Mutating a minibinder against an archaeal carbonic anhydrase

Our target is a carbonic anhydrase from Archaea: MNVQMRLTDGNKVFRRNTDPALLSRLAVKAEPSIAILSCSDCRVIPEKVFNLSIGDAFVVRIAGNSASDPAVMGSLEYAVRTLHIRTILVLGHTDCGAVKAALEDEAHEGLGGVARDIDQARKLLSGCEANNVDAIAEANVKLQMGQIANGGRVIRDAMASGKLAIVGGMYDLSTGFVRLL

Our starting minibinder, the first template, is: SEEEKEEIEREERRARREERNATRSFKNAYRIAKEAGSELDQRILKMLYENALEETAQRVERVKRRHQ

Predicted structure:
């Protein structure tokens, strides 16, 4: 079965298994309670990891769960300003491909700001940890949390007033376990 | 051995630091989730926090077993 048929058949299954009343309610209004910034890695699907229903989360996926791109920061400010999100979770994961690429070749074209962020995250580590993929991924989550906290006026104001929390998590690809940082 | 004791103590200090950080983050976020009335956020945050405590305990135990 070719890719086009797999996508079409998958959509038919989705439509068959999804409550039409749920879709009608969501078409009128979306009220997610949490925003999640996670990696684009195909092994990290926040809705599956947390067993969420359609409409529960505002999700942004990008290589290295990086907030450096203005479109990512703008999406998170939109979630806070317009959707009234009170929790932002930055979700990193073990065996991160963006981290591995940054370690193996400093000339990693196409990763730009993500690679710079990873280099900065490595500076937060000492000794051998600065070459440990999972330690770097964890440090990068903390770096991204800081960038989000200082990113735009909407988020800064919400943080200062005690109305927004930014938390970090690490997803272990080998166990499925997610822990708070 | 003395080297084994030092590694275990180092890992225990790291675990305490990580637990303190996770606890601070959890308390702040959980309070905000409660004020917002978000049961979903409260459940996710509690699960993440409990997992953090369990992981650090297991990591210390793995270091101890490695040196038995």
């Amino acid at each position: 079965m070719n890719v086009q048929m797999r996508l079409t058949d998958g959509n038919k299954v989705f439509r068959r298994n999804t409550d039409p009343a749920l879709l009608s309610r969501l078409a009128v209004k979306a009220e997610p309670s949490i925003a999640i910034l996670s990696c684009s890695d195909c092994r990290v699907i926040p809705e599956k990891v947390f067993n969420l229903s359609i409409g529960d989360a505002f999700v942004v996926r990008i290589a290295g769960n990086s907030a450096s791109d203005p479109a990512v920061m703008g999406s998170l400010e939109y979630a806070v300003r317009t959707l009234h999100i009170r929790t932002i979770l930055v979700l990193g994961h073990t065996d991160c491909g963006a981290v591995k690429a940054a370690l193996e070749d400093e000339a990693h074209e196409g990763l730009g700001g993500v690679a710079r962020d990873i280099d900065q995250a490595r500076k937060l580590l000492s000794g051998c940890e600065a070459n440990n993929v999972d330690a770097i991924a964890e440090a990068n989550v903390k770096l991204q949390m800081g960038q989000i906290a200082n990113g735009g006026r909407v988020i800064r104001d919400a943080m200062a007033s005690g109305k927004l929390a930014i938390v970090g998590g690490m997803y272990d690809l080998s166990t499925g376990f997610v822990r708070l940082l | 051995s003395e080297e084994e004791k030092e590694e275990i103590e180092r890992e225990e200090r790291r675990a305490r630091r990580e637990e303190r950080n996770a606890t601070r983050s959890f308390k702040n976020a959980y309070r905000i989730a409660k004020e917002a009335g978000s049961e979903l956020d409260q459940r996710i945050l509690k699960m993440l926090y409990e997992n953090a405590l369990e992981e650090t305990a297991q990591r210390v135990e793995r270091v101890k077993r490695r040196h038995q």

Every structure and binding outcome here is a computed prediction, and none comes from an assay.

We begin with glutamine in place of the binder's Ala36, leucine in place of Tyr49 and lysine in place of Ala52. Where these mutations are made, predicted affinity falls sharply. In the template, Ala36 touches the target's Arg86, while Tyr49 and Ala52 cover its Leu180. The mutant cannot be placed reliably, so we cannot say which change hurts.

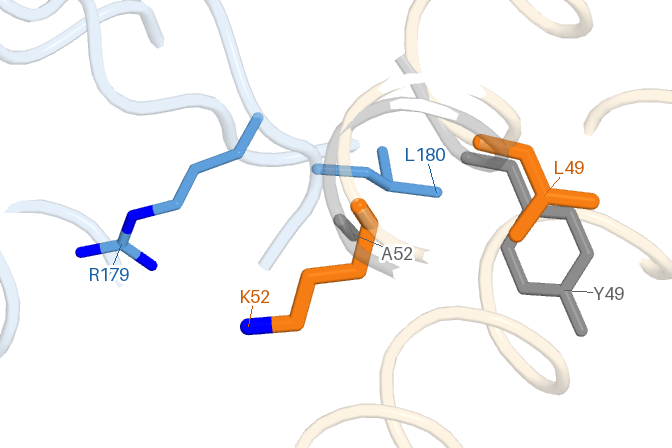
Lys52 and Leu49 near the target's Arg179 and Leu180, with old side chains gray, new ones orange and target residues blue. Throughout, dashed lines are the polar contacts of just the one model drawn; only those that persist from model to model count as bonds in the text.

Now take glycine in place of Ala29, valine in place of Ile32 and arginine in place of Leu45. Predicted binding strength seems far lower than for the template. Ile32 normally lies against the target's Arg86 and Gly162 through Ala165, and Leu45 against its Val167. This pose is also uncertain, though a charge beside that valine is plausibly costly.

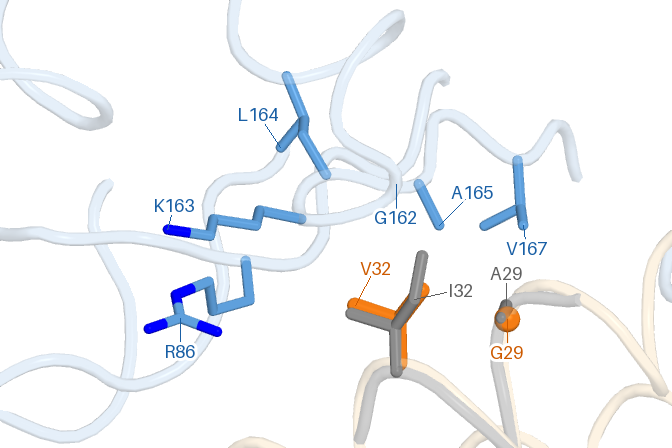
Val32 and Gly29, laid onto the template's pose, with the target's Arg86, Gly162 through Ala165, and Val167.

With valine in place of Asp41, in the second helix, the modelled grip is tighter than before. The aspartate hydrogen-bonds to the target's Ser33 and Thr87, and valine rests against them instead. Shielding a charge from water is expensive, so a compact nonpolar group may suit this spot better. The binder's Glu35 also gains a salt bridge to the target's Arg86. This mutant becomes the template.

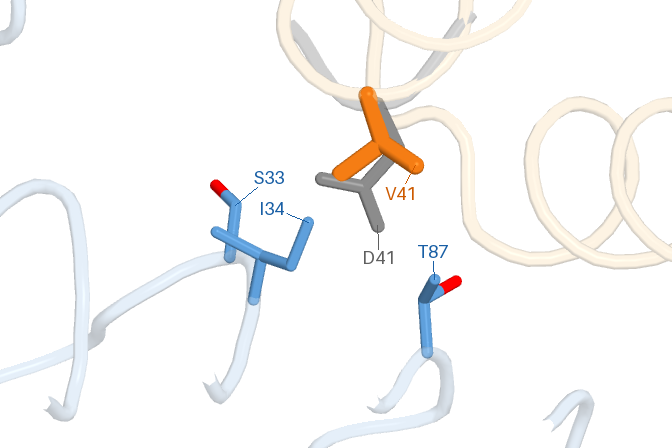
Valine replacing Asp41 beside the target's Ser33, Ile34 and Thr87.

Where we put isoleucine in place of Leu48, phenylalanine in place of Tyr49 and glutamate in place of Ala52, predicted affinity drops steeply. Position 48 loses its backbone hydrogen bond with the target's Leu180, and Phe49 leaves that residue. Glu52 bonds to the Leu180 backbone, but apparently cannot make up for the lost nonpolar cover.

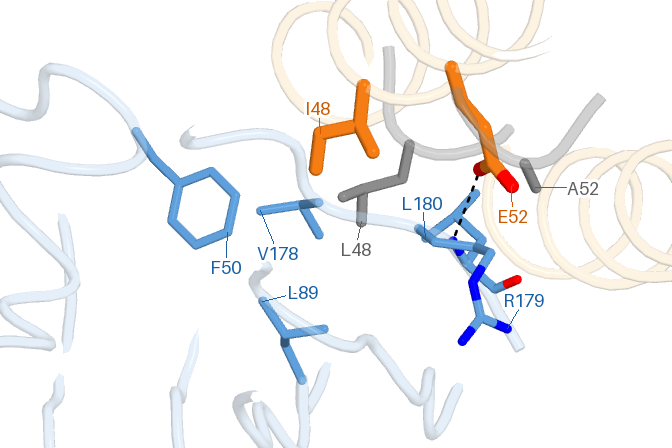
Ile48 and Glu52 with the target's Phe50, Leu89 and Val178 through Leu180.

Next come leucine in place of Asn28, leucine in place of Ala29 and methionine in place of Ala52. Computed binding strength seems much lower than the template's. Leu28 finds no steady partner, and Met52 stays on the target's Leu180. Leu29 presses on the target's Ala165 and Val167, while Ile32 loses its Lys163 and Leu164 contacts, perhaps because the added bulk shifts the first helix.

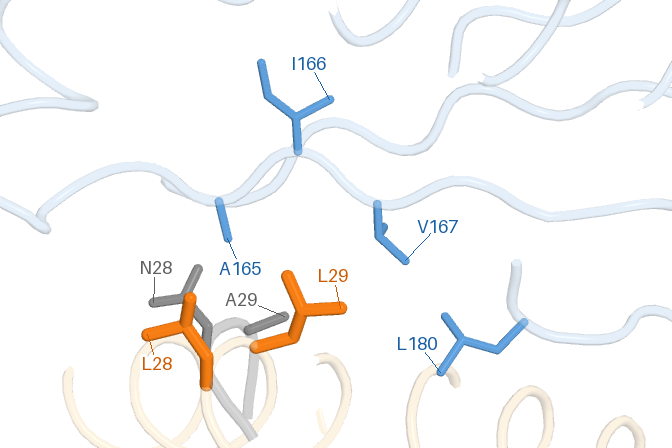
Leu29 and Leu28 near the target's Ala165, Ile166, Val167 and Leu180.

With leucine in place of Ala29, tyrosine in place of Ile32 and isoleucine in place of Leu45, the expected grip is far looser. All three positions face the target's stretch from Lys163 to Val167. Crowding is possible, but there is no trustworthy pose in which to check it.

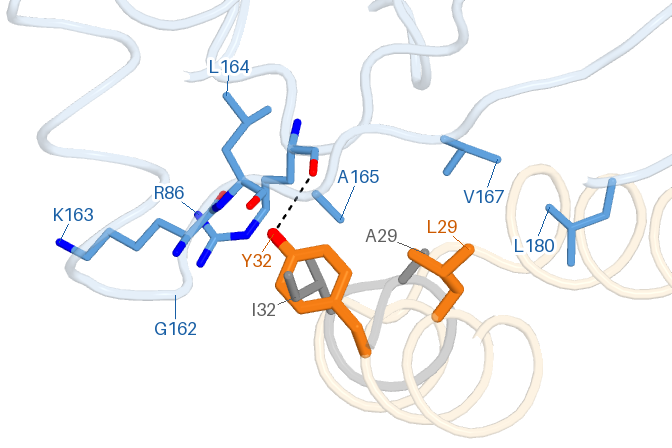
Tyr32 and Leu29 with the target's Arg86, Gly162 through Ala165, Val167 and Leu180.

Where we put lysine in place of Ala29, valine in place of Ile32 and leucine in place of Glu35, predicted affinity falls a long way. Lys29 gains a hydrogen bond to the backbone of the target's Ile166. However, the shorter Val32 reaches only the target's Leu164 and Ala165, and Leu35 cannot pair with its Arg86.

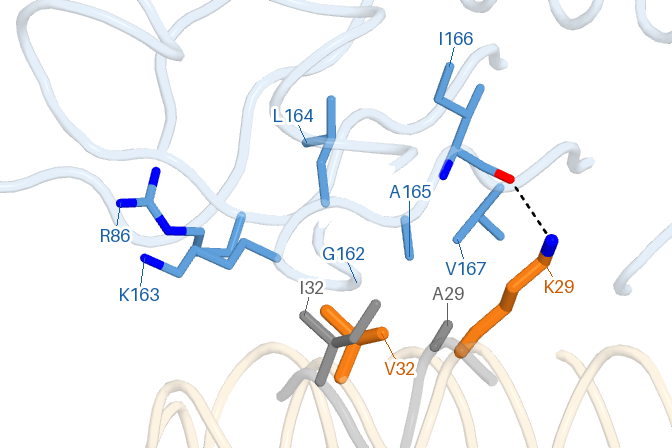
Val32 and Lys29 with the target's Arg86 and Gly162 through Val167.

Consider methionine in place of Ile44, isoleucine in place of Leu45 and leucine in place of Ala52. Predicted binding strength seems level with the template, which we keep. Positions 44 and 45 still meet the target's Phe50 and Val167, respectively, while position 52 moves from its Leu180 to its Arg179. These sites appear to tolerate some exchange of nonpolar side chains.

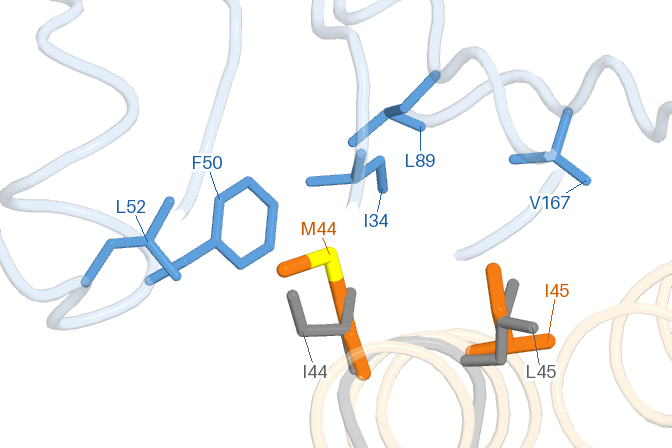
Met44 and Ile45 with the target's Ile34, Phe50, Leu52, Leu89 and Val167.

With tyrosine in place of Phe26, alanine in place of Glu35 and proline in place of Glu55, the modelled grip is looser. Position 26 still only grazes the target's Leu180. Ala35 gives up the salt bridge, and Pro55 hardly reaches the target's Arg179. Proline may also strain the helix.

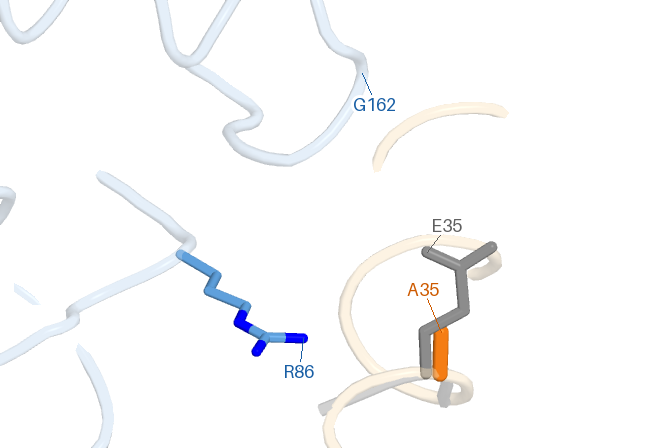
Alanine replacing Glu35 near the target's Arg86 and Gly162.

Where we put glutamate in place of Arg14, valine in place of Ser25 and proline in place of Ala29, predicted affinity slips. Position 14 loses its salt bridge with the target's Glu129. Val25 settles against the target's Leu180, but Ala52 leaves it. Pro29 touches the target's Ala165 and Val167, possibly at the price of a distorted helix.

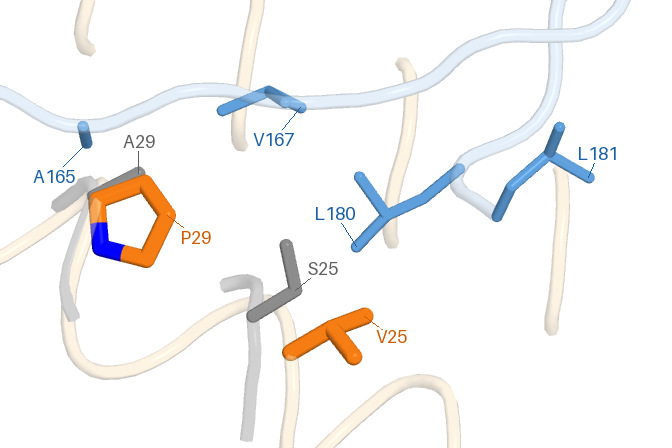
Val25 and Pro29 with the target's Ala165, Val167, Leu180 and Leu181.

Now we have tryptophan in place of Phe26, isoleucine in place of Leu40 and phenylalanine in place of Asn51. Computed binding strength seems far below the template's. Trp26 gains contact with the target's Leu180, while Ile40 loses the target's Leu52. Phe51 lies against the target's Phe177 but cannot make asparagine's hydrogen bond to the Val178 backbone. Leu48 loses its backbone bond too, which suggests a weaker hold on this strand.

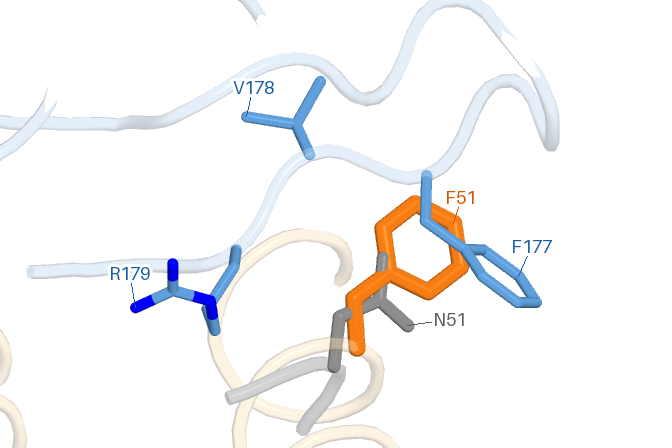
Phenylalanine replacing Asn51 beside the target's Phe177, Val178 and Arg179.

With alanine in place of Phe26, lysine in place of Glu35 and asparagine in place of Ser38, the expected grip is much looser. Ala26 touches the target's Leu180 and Asn38 bonds to its Ser33 backbone, but Lys35 cannot pair with its positive Arg86. Tyr49 leaves the target's Leu180, and Leu48 again loses its backbone bond.

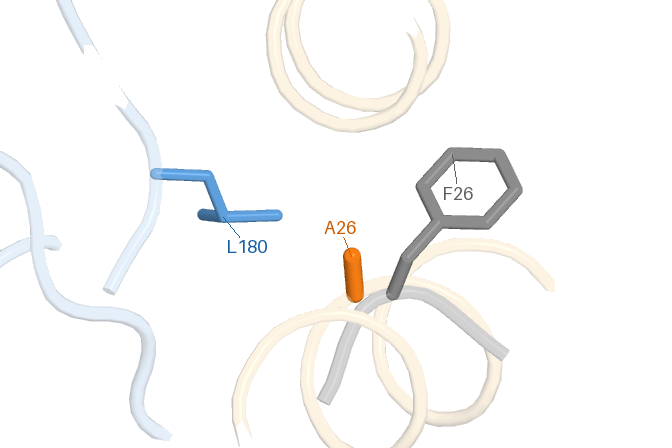
Alanine replacing Phe26 near the target's Leu180.

Where we put alanine in place of the binder's Thr56, predicted affinity is preserved. Neither side chain makes steady contact with the target, which probably explains the indifference. The template keeps threonine.

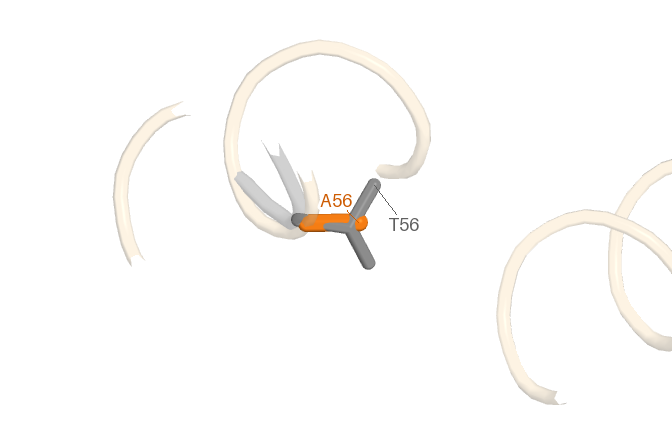
Alanine replacing Thr56, with no target residue close enough to draw.

Take glutamate in place of Arg14, phenylalanine in place of Ala36 and leucine in place of Ile44. Modelled binding strength seems level with the template, which stays. Leu44 holds the target's Phe50, and Phe36 leans on its Arg86 and Lys163. Both the Arg14 and Glu35 salt bridges vanish, and Glu14 sits near the target's like-charged Glu129. Either those bridges matter little or the new packing compensates.

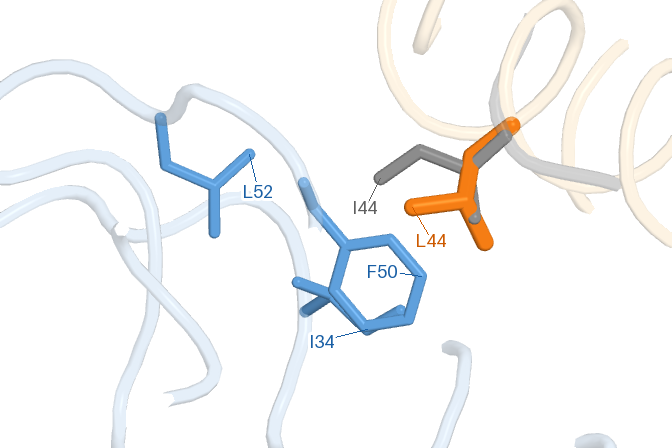
Leucine replacing Ile44 near the target's Ile34, Phe50 and Leu52.

With methionine in place of Ala29, the predicted grip is looser. Alanine only brushes the target's Ala165 and Val167, whereas methionine lies against both and reaches its Leu180. So more contact need not help, and the contacts alone do not explain the loss. Considering every replacement tried here, this spot may need a residue that is both small and comfortable in a helix.

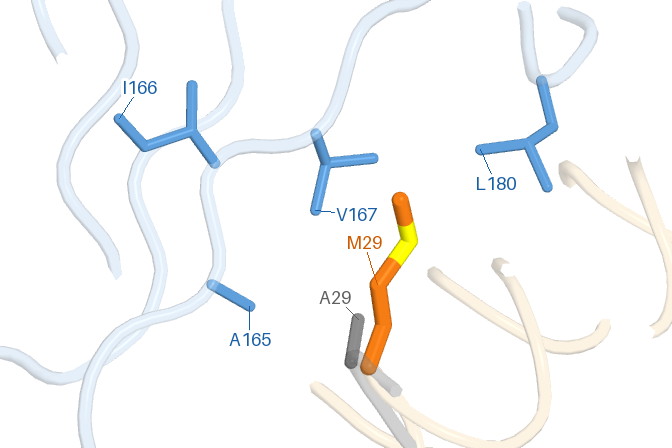
Methionine replacing Ala29 near the target's Ala165, Ile166, Val167 and Leu180.

Where we put glycine in place of Glu4, methionine in place of Leu48 and histidine in place of Glu55, predicted affinity climbs. Position 4 has no steady contact either way, and His55 rests on the target's Arg179 as glutamate does. Met48 keeps the backbone bond and also reaches the target's Phe50 and Leu89, which leucine touches in the starting design but not in the template. Its flexible chain may fit that hydrophobic patch better, though no mutant isolates it. All three mutations carry forward.

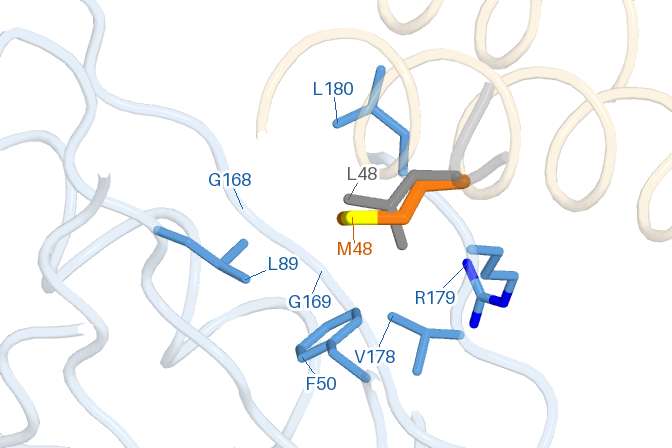
Methionine replacing Leu48 among the target's Phe50, Leu89, Gly168, Gly169 and Val178 through Leu180.

That mutant is the best overall. It carries Gly4, Val41, Met48 and His55, has a confidently modelled interface, and is predicted to bind far better than the starting design.

Its sequence is: SEEGKEEIEREERRARREERNATRSFKNAYRIAKEAGSELVQRILKMMYENALEHTAQRVERVKRRHQ

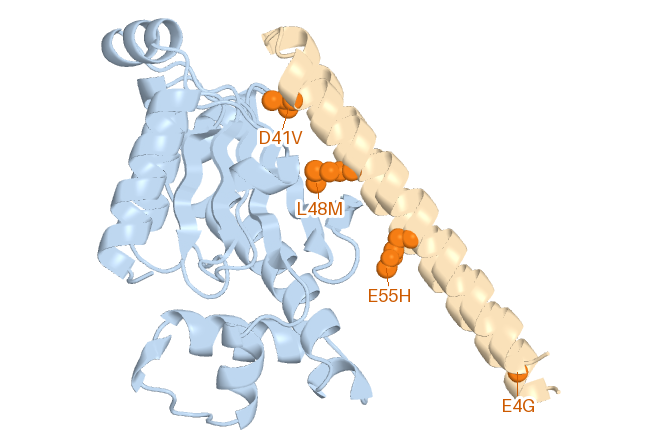
The whole final complex, with the target pale blue, the binder pale orange and side chains that differ from the start as orange spheres.

So what does this target want? The predictions favor a largely nonpolar face on the binder's second helix. That means valine rather than aspartate at 41, against the target's Ser33 and Thr87, and aliphatic side chains at 44 and 45, against its Phe50 and Val167. At the center, the best design has Met48 reaching the target's Phe50, Leu89 and Leu180, with Tyr49 and Ala52 alongside.

The predictions also favor keeping the backbone hydrogen bonds to the target's Leu180 and Val178, made by position 48 and Asn51, and keeping Ile32 against the target's Leu164 and Ala165, though that evidence comes from combined mutations. Salt bridges look more negotiable. What they advise against is bulk at position 29 and, less certainly, proline within the helices or new charges on the nonpolar face.